The target is a RidA family protein from Bacteroidota.

Target sequence: MKSQLIQSIQNLEKVIKEAGYESKNIVRLNIYTTSSAEFFNCFNIFQNWITKHQIKQASTVLEITSLFETLKIELEATVVK

Starting antibody Fv, with heavy (HC) and light (LC) chains each numbered sequentially: VH: QVQLVQSGAEVKKPGSSVKVSCKASGGSLTNSLVSWVRQAPGQGLEWMGWIIVKYNMVNYAQKFQGRVIITADESSNTAYMELNSLKSEDTAVYYCAKGDRFDPDSDGLDFNREKEIWGQGTMVTVSS VL: DIVLTQTPLSLPVSLGDQASISCRSSQSLLDSKGNTYLHWYLQKPGQSPKLLIYKVSNRASGVPDRFSGSGSGTDFTLKISRVEAEDLGVYFCSQNLRPTRETFGAGTKLELK

The predicted pose of the binder on its target:
């Protein structure tokens, strides 16, 4: 989970930057996971990212049966300038 | 001494919505996980969802997904649960419950103690 | 969903008796870190539930030591060493192995004979 959460954050930041936005522009974040327990066991990674970028968002955690291949977590953001 | 005080009883018609408030006193909700649990008359407990107030992060039980909205307002120290498209089966006492404590030796969230403090309950009656 | 089955559904006692309430889970409540996510609540008539025991055997703040929890995997027990009048009510077990899929047992009513 930890390495996938770090990679998912990095991938999201890349997509946001390529679209001409910054991470602080996130207003909504959906967190899809196959294991909410594993996500919350490494929640400090998410917390540090939110604090570092001063992100002020609404968030929803959604536990689902499976993601693509071996993925345990996926992030989806809505950004507004 | 943290206390949770909920809004008063409500009588609703099928198809309408209800919004129950849960105001904390003696402490801030900011660092809290607030859960919503309901109990139909003569029945057991049913978990509806929670909010981590600091992160405005919610999770909803699958049964209520699309009908429930859980929010919080840090400035008024109040959490809210809104249930839409009410049915007679939604007649229940609705409770908010919270815990303030993360394990001080953990970098994660601890859900083991999140229901240490309970509101008094709010009766919602859905009838025609 | 993880089903919790409590037995008995009704437990008549005399004050001073030892009481024992069982909770069986349809799945193991043990995670990969060795934590077991089984909890106990007491609801007295006309009152909100109150947390008694968390993670099998840990007493919540202010809970007397006459309450003890035990068990592992799928089988759990709450014991009251000497029942007092204030202990009467409905006892629920709960699990949150997945914090997004919490469930409760149907309850056990502890009542006077």

Every structure and outcome here comes from prediction, and no binding was measured in an experiment.

The first variant, HC N56T + LC P99V, was expected to hurt. In CDR-H2, threonine kept the asparagine's contact with target A58 and its backbone hydrogen bond to target S59. In CDR-L3, proline had rested against target S36, A37 and F40, whereas valine reached only F40, and neighbouring LC T100 lost its hold on target S36. HC I52 gained contact with target F40. The rigid proline may have shaped the loop to fit this helix, although the mutations were not tested separately. The starting design remained the template.

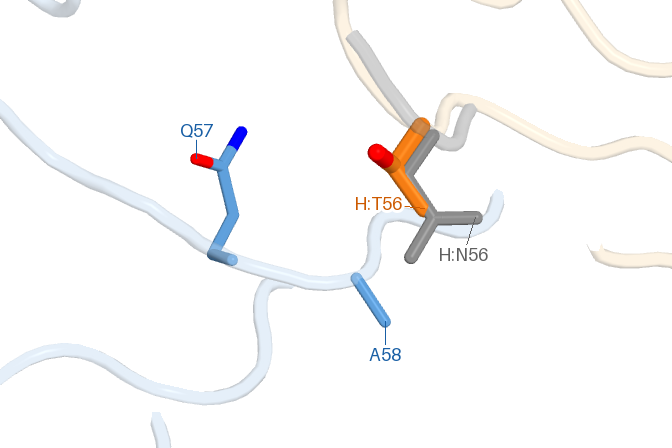
HC N56T beside target Q57 and A58, with the old side chain in gray, the new one in orange and target residues in blue. Dashes in these pictures mark polar contacts in a single prediction; only those that persist from model to model count as bonds in the text.

HC L109V + LC R101Q left the modelled interface about level. HC L109, in CDR-H3, had lain against target F40 and F43 and made a backbone hydrogen bond to F40; the shorter valine retained only the F43 contact. LC R101 had merely grazed target E63, and glutamine made no lasting contact. LC T100 again let go of target S36, while LC K33 gained a hydrogen bond to target N41, perhaps offsetting the losses. Neither mutation was kept.

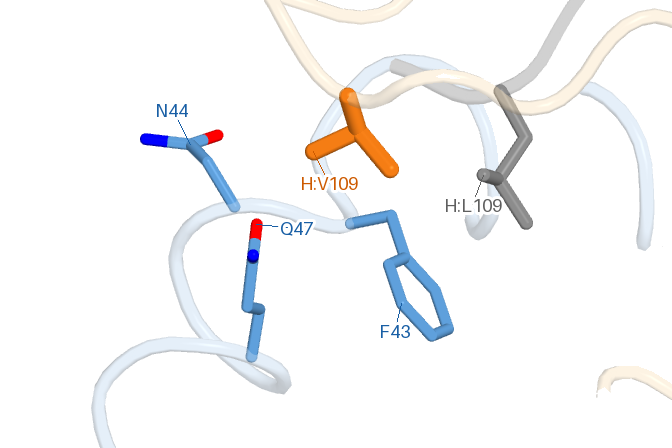
HC L109V near target F43, N44 and Q47, with the old binder overlaid on the new pose.

With HC Y55F + G99A, the modelled interface improved, and this variant became the template. Phenylalanine sat against target F43 and Q47 as tyrosine had, and its backbone gained a hydrogen bond to target S59. Position 99 in CDR-H3 had no consistent target contact as either residue, but new hydrogen bonds appeared along that loop, from HC R101 to target Q47 and between the backbones of HC D107 and target F43. Alanine may have restricted the loop's flexibility, though either mutation could have produced the gain.

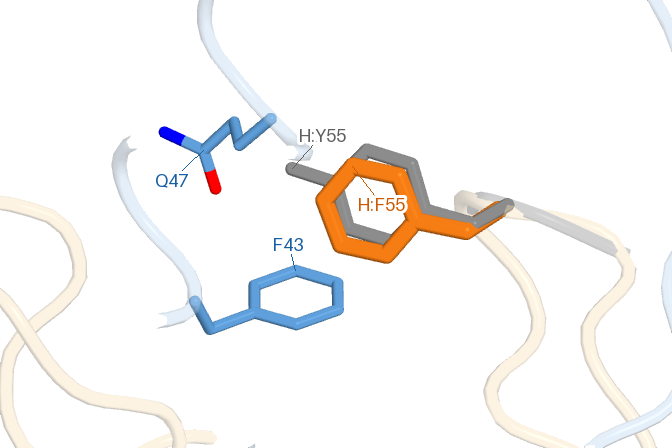
HC Y55F with target F43 and Q47.

HC P104E + LC R98K was expected to make little difference and was not carried forward. The CDR-H3 proline had only brushed target Q47, and glutamate found no regular partner. Lysine preserved the positive charge at LC 98 and, like arginine in this template, made only marginal contact with the acidic target E63.

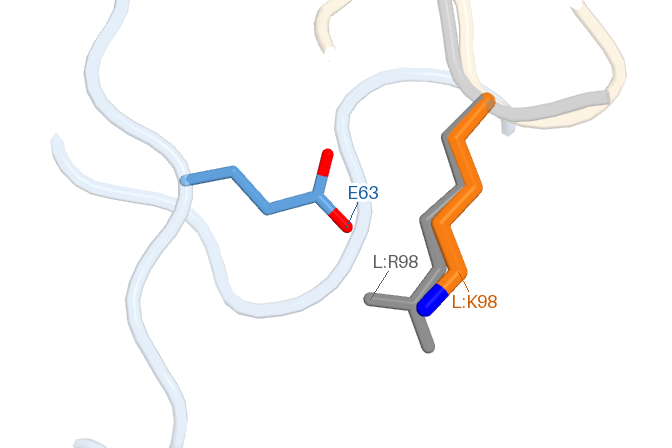
LC R98K with target E63.

The modelled interface deteriorated sharply with HC F55Y + M57S, to the point that the antibody could not be placed reliably on the target. HC F55 had contacted target F43 and Q47, while HC M57 had nestled among target F39, F43, F46 and V61. Since tyrosine at 55 had been accommodated in the starting design, M57S was the likelier cause. A small, polar serine cannot fill a hydrophobic pocket as a long, flexible methionine can. The template was unchanged.

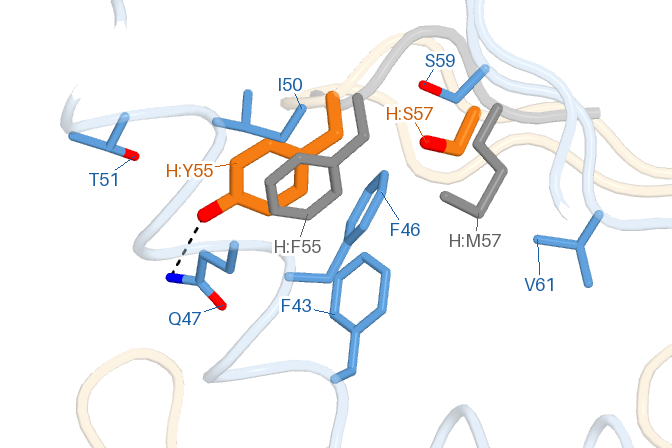
HC F55Y + M57S with target F43, F46, Q47, I50, T51, S59 and V61.

HC S32H + K115L was expected to help. Neither position, in CDR-H1 and CDR-H3 respectively, engaged the target consistently before or after. Elsewhere, HC M57 and F111 gained contact with target F40, while the hydrogen bonds from HC R101 to target Q47 and from HC D107 to target F43 disappeared. The mutations may have shifted the loops toward more hydrophobic burial, but the contacts did not reveal how. Both entered the template.

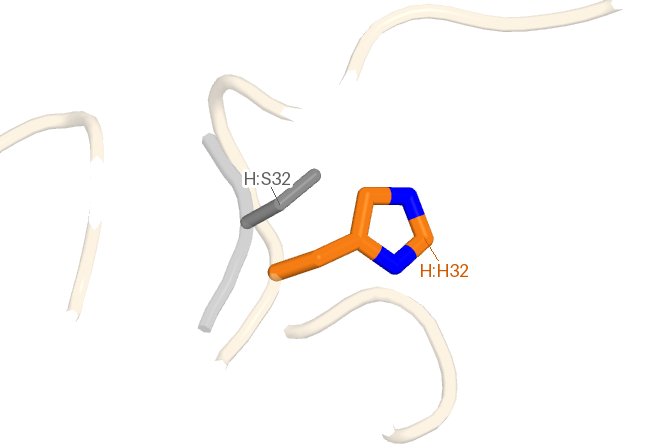
HC S32H, with no target residue near enough to be drawn.

HC I52P + F111W was expected to hurt badly and was discarded. Isoleucine had skimmed target F40, and proline lost even that contact. Tryptophan extended the reach of position 111 from target F40 to F43 as well. However, HC N59 lost its hydrogen bond to the backbone of target V61, and the LC lost those from K33 to target N41 and from T100 to target E63. A new salt bridge from LC R101 to target E63 and side-chain contact between HC N59 and target V61 did not compensate. Proline lacks a backbone NH and may have distorted CDR-H2, though the bulkier tryptophan could also have contributed.

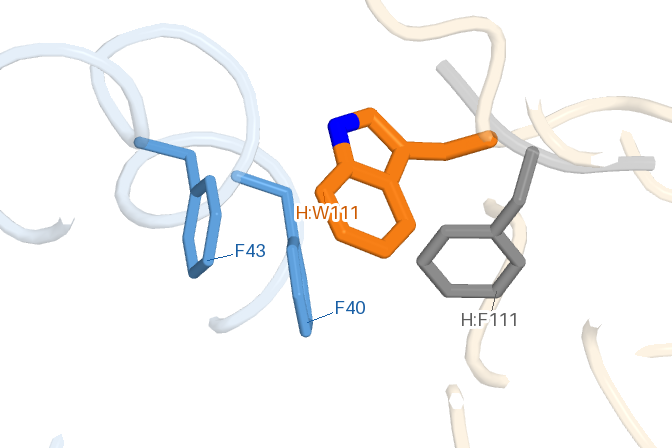
HC F111W with target F40 and F43.

The modelled interface improved with HC I52L + F55Y, which gave the next template. Leucine settled against target F40, where isoleucine had made only glancing contact, and tyrosine kept the contacts with target F43 and Q47. Leucine branches farther from the backbone, which plausibly let it meet the aromatic ring better. That was the visible gain, but the pairing left its contribution unproven.

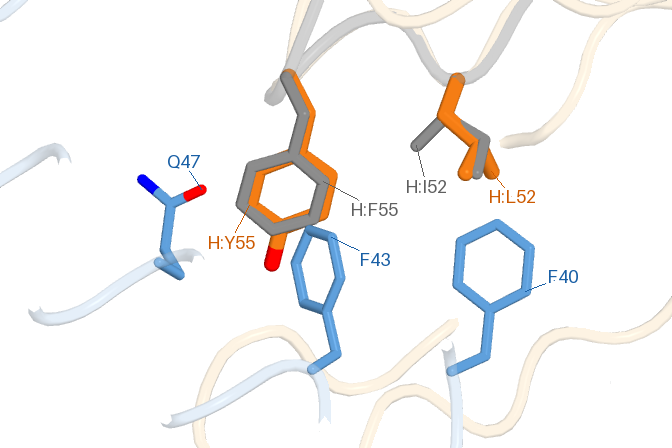
HC I52L + F55Y with target F40, F43 and Q47.

HC Y55I + D107M brought a large deterioration in the modelled interface, so the template stood. Isoleucine still touched target F43 but no longer reached Q47. Aspartate at 107 had shared a backbone hydrogen bond with target N44, which methionine scarcely contacted. A flat ring probably spans F43 and Q47 better than a short branched side chain, although the lost CDR-H3 bond may also have mattered.

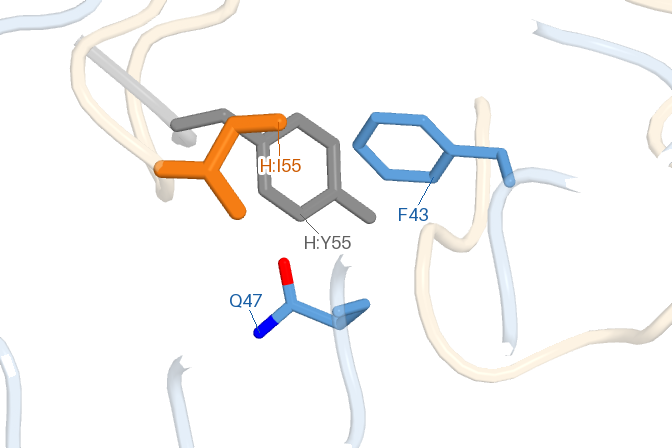
HC Y55I with target F43 and Q47.

For HC D107V + L109Y, the expectation was neither help nor harm. Valine gave up the backbone bond to target N44. Tyrosine lost the leucine's snug fit against target F40 and F43 but hydrogen-bonded to the F40 backbone. CDR-H2 may have made up the difference: HC Y55 gained a hydrogen bond to target Q47, and the backbones of HC Y55 and N56 gained bonds to target S59, although HC M57 lost its contact with S59. The pair was not adopted.

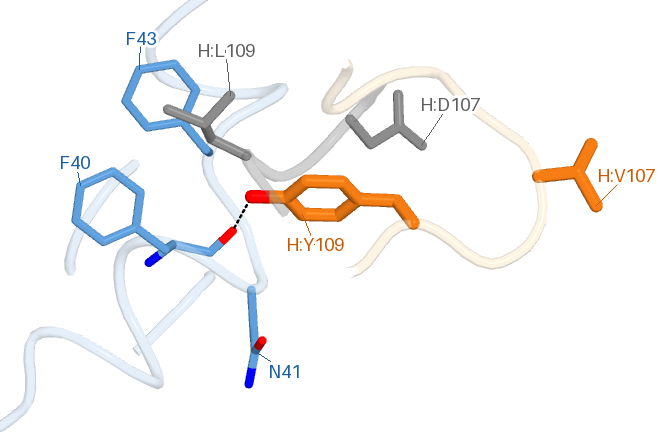
HC D107V + L109Y near target F40, N41 and F43, with the old binder overlaid on the new pose.

HC Y55F + P104E was expected to help, and both mutations joined the template. Phenylalanine covered target F43 and Q47 just as tyrosine had, and glutamate came lightly into contact with target Q47, which proline had not engaged. These small changes did not explain the gain. P104E had earlier been part of a neutral variant, and exchanges between tyrosine and phenylalanine at 55 had now accompanied improvements in both directions, so no firm preference about the hydroxyl followed.

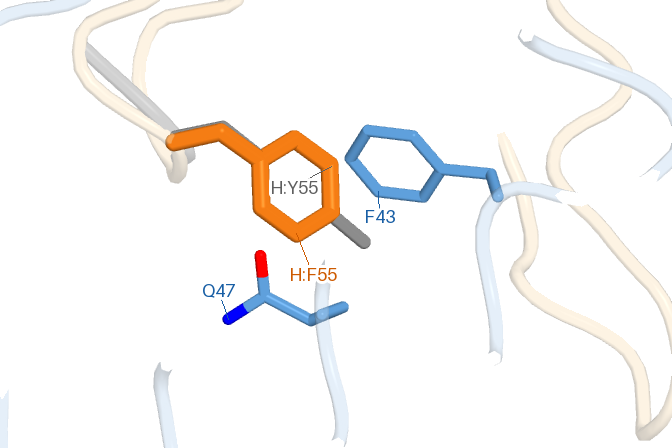
HC Y55F with target F43 and Q47.

The modelled interface held steady with HC S106L + F111W, and the template stayed as it was. Position 106 bonded to target N44 through its backbone, which leucine could do as well as serine. Tryptophan lay against target F40 just as phenylalanine had. Its tolerance here suggested that I52P had been the main problem in the earlier variant containing F111W.

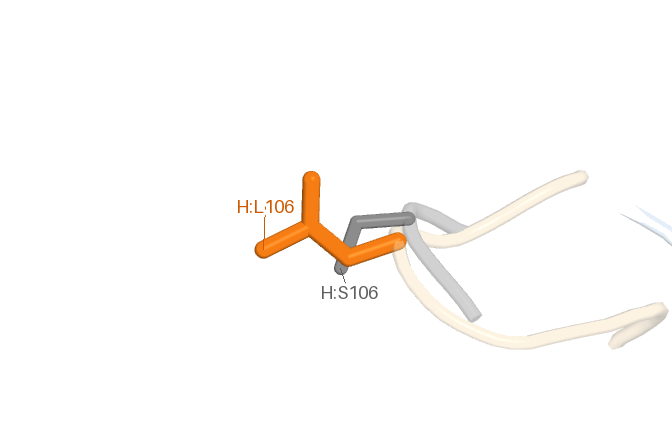
HC S106L, with no target residue near enough to be drawn.

HC E104Q + S106A was likewise expected to have no real effect. Glutamine exchanged a faint contact with target Q47 for a hydrogen bond to target N44. Alanine preserved the backbone bond to N44, and the backbone of HC D105 added another. Such polar contacts may gain little over bonding to water, and neither mutation was retained.

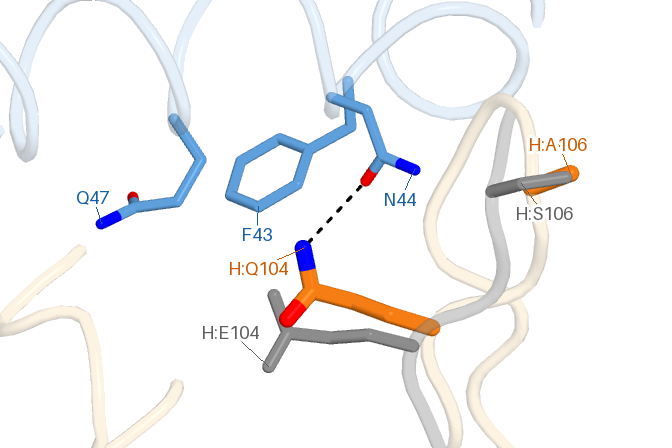
HC E104Q + S106A with target F43, N44 and Q47.

With HC D107V + L109T, the modelled interface deteriorated severely, and the variant was dropped. Valine touched target F40, but the backbone bonds from HC 106 and 107 to target N44 were gone. Threonine lost all the leucine's contacts with target F40 and F43, and HC E104 settling against target Q47 did not make up for it. Because D107V had been tolerated alongside L109Y, albeit in an earlier template, threonine was the stronger suspect. Valine and tyrosine at 109 had each kept some hold on this helix, whereas the small, polar threonine kept none.

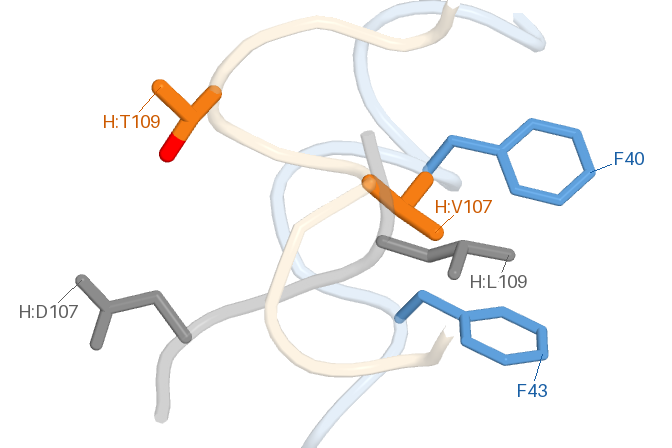
HC D107V + L109T near target F40 and F43, with the old binder overlaid on the new pose.

LC L30V + R98S left the modelled interface essentially unchanged and was not kept. Position 30 in CDR-L1 had no persistent target contact with either side chain. Serine replaced the arginine's salt bridge to target E63 with hydrogen bonds to target S36 and E63, while LC T100 lay less closely against E63. A neutral hydrogen-bonding residue therefore appeared able to stand in for the positive charge.

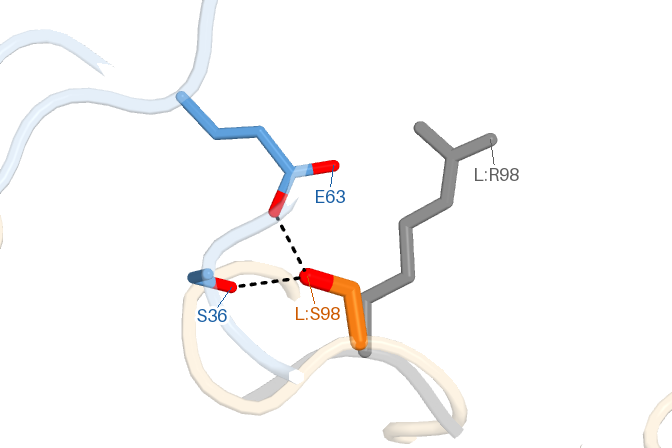
LC R98S with target S36 and E63.

The best design was the last template, carrying HC S32H + I52L + Y55F + G99A + P104E + K115L and the original LC. Its interface was modelled with confidence and was much improved over the start.

Final sequence: VH: QVQLVQSGAEVKKPGSSVKVSCKASGGSLTNHLVSWVRQAPGQGLEWMGWILVKFNMVNYAQKFQGRVIITADESSNTAYMELNSLKSEDTAVYYCAKADRFDEDSDGLDFNRELEIWGQGTMVTVSS VL: DIVLTQTPLSLPVSLGDQASISCRSSQSLLDSKGNTYLHWYLQKPGQSPKLLIYKVSNRASGVPDRFSGSGSGTDFTLKISRVEAEDLGVYFCSQNLRPTRETFGAGTKLELK

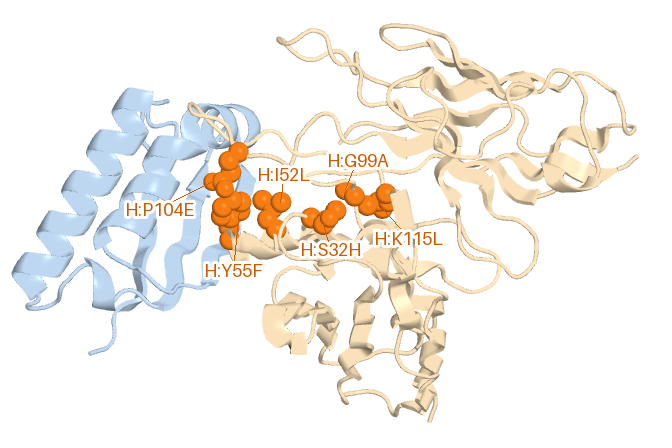
The whole final complex, with the target in pale blue, the binder in pale orange and side chains that differ from the start as orange spheres.

Overall, the predictions favored hydrophobic cover for the target's helical F39, F40, F43 and F46, together with backbone pairing along its strand at S59 to V61. CDR-H2 supplied both: methionine at HC 57 filled the pocket, an aromatic ring at HC 55 spanned target F43 and Q47, and HC 56, 58 and 59 hydrogen-bonded to the strand. Target F40 was surrounded by HC W50, L52, L109 and an aromatic residue at 111, along with LC P99. Around the edge, the models favored hydrogen-bonding partners for target S36 and E63 at LC 98 and 100, without requiring a salt bridge, and CDR-H3 backbone contact with target N44, with side chains at HC 104 and 106 fairly free to vary. The substitutions to avoid, each inferred from a paired variant, were small polar residues at HC 57 or 109, proline at HC 52, and possibly loss of the ring at HC 55 or the proline at LC 99.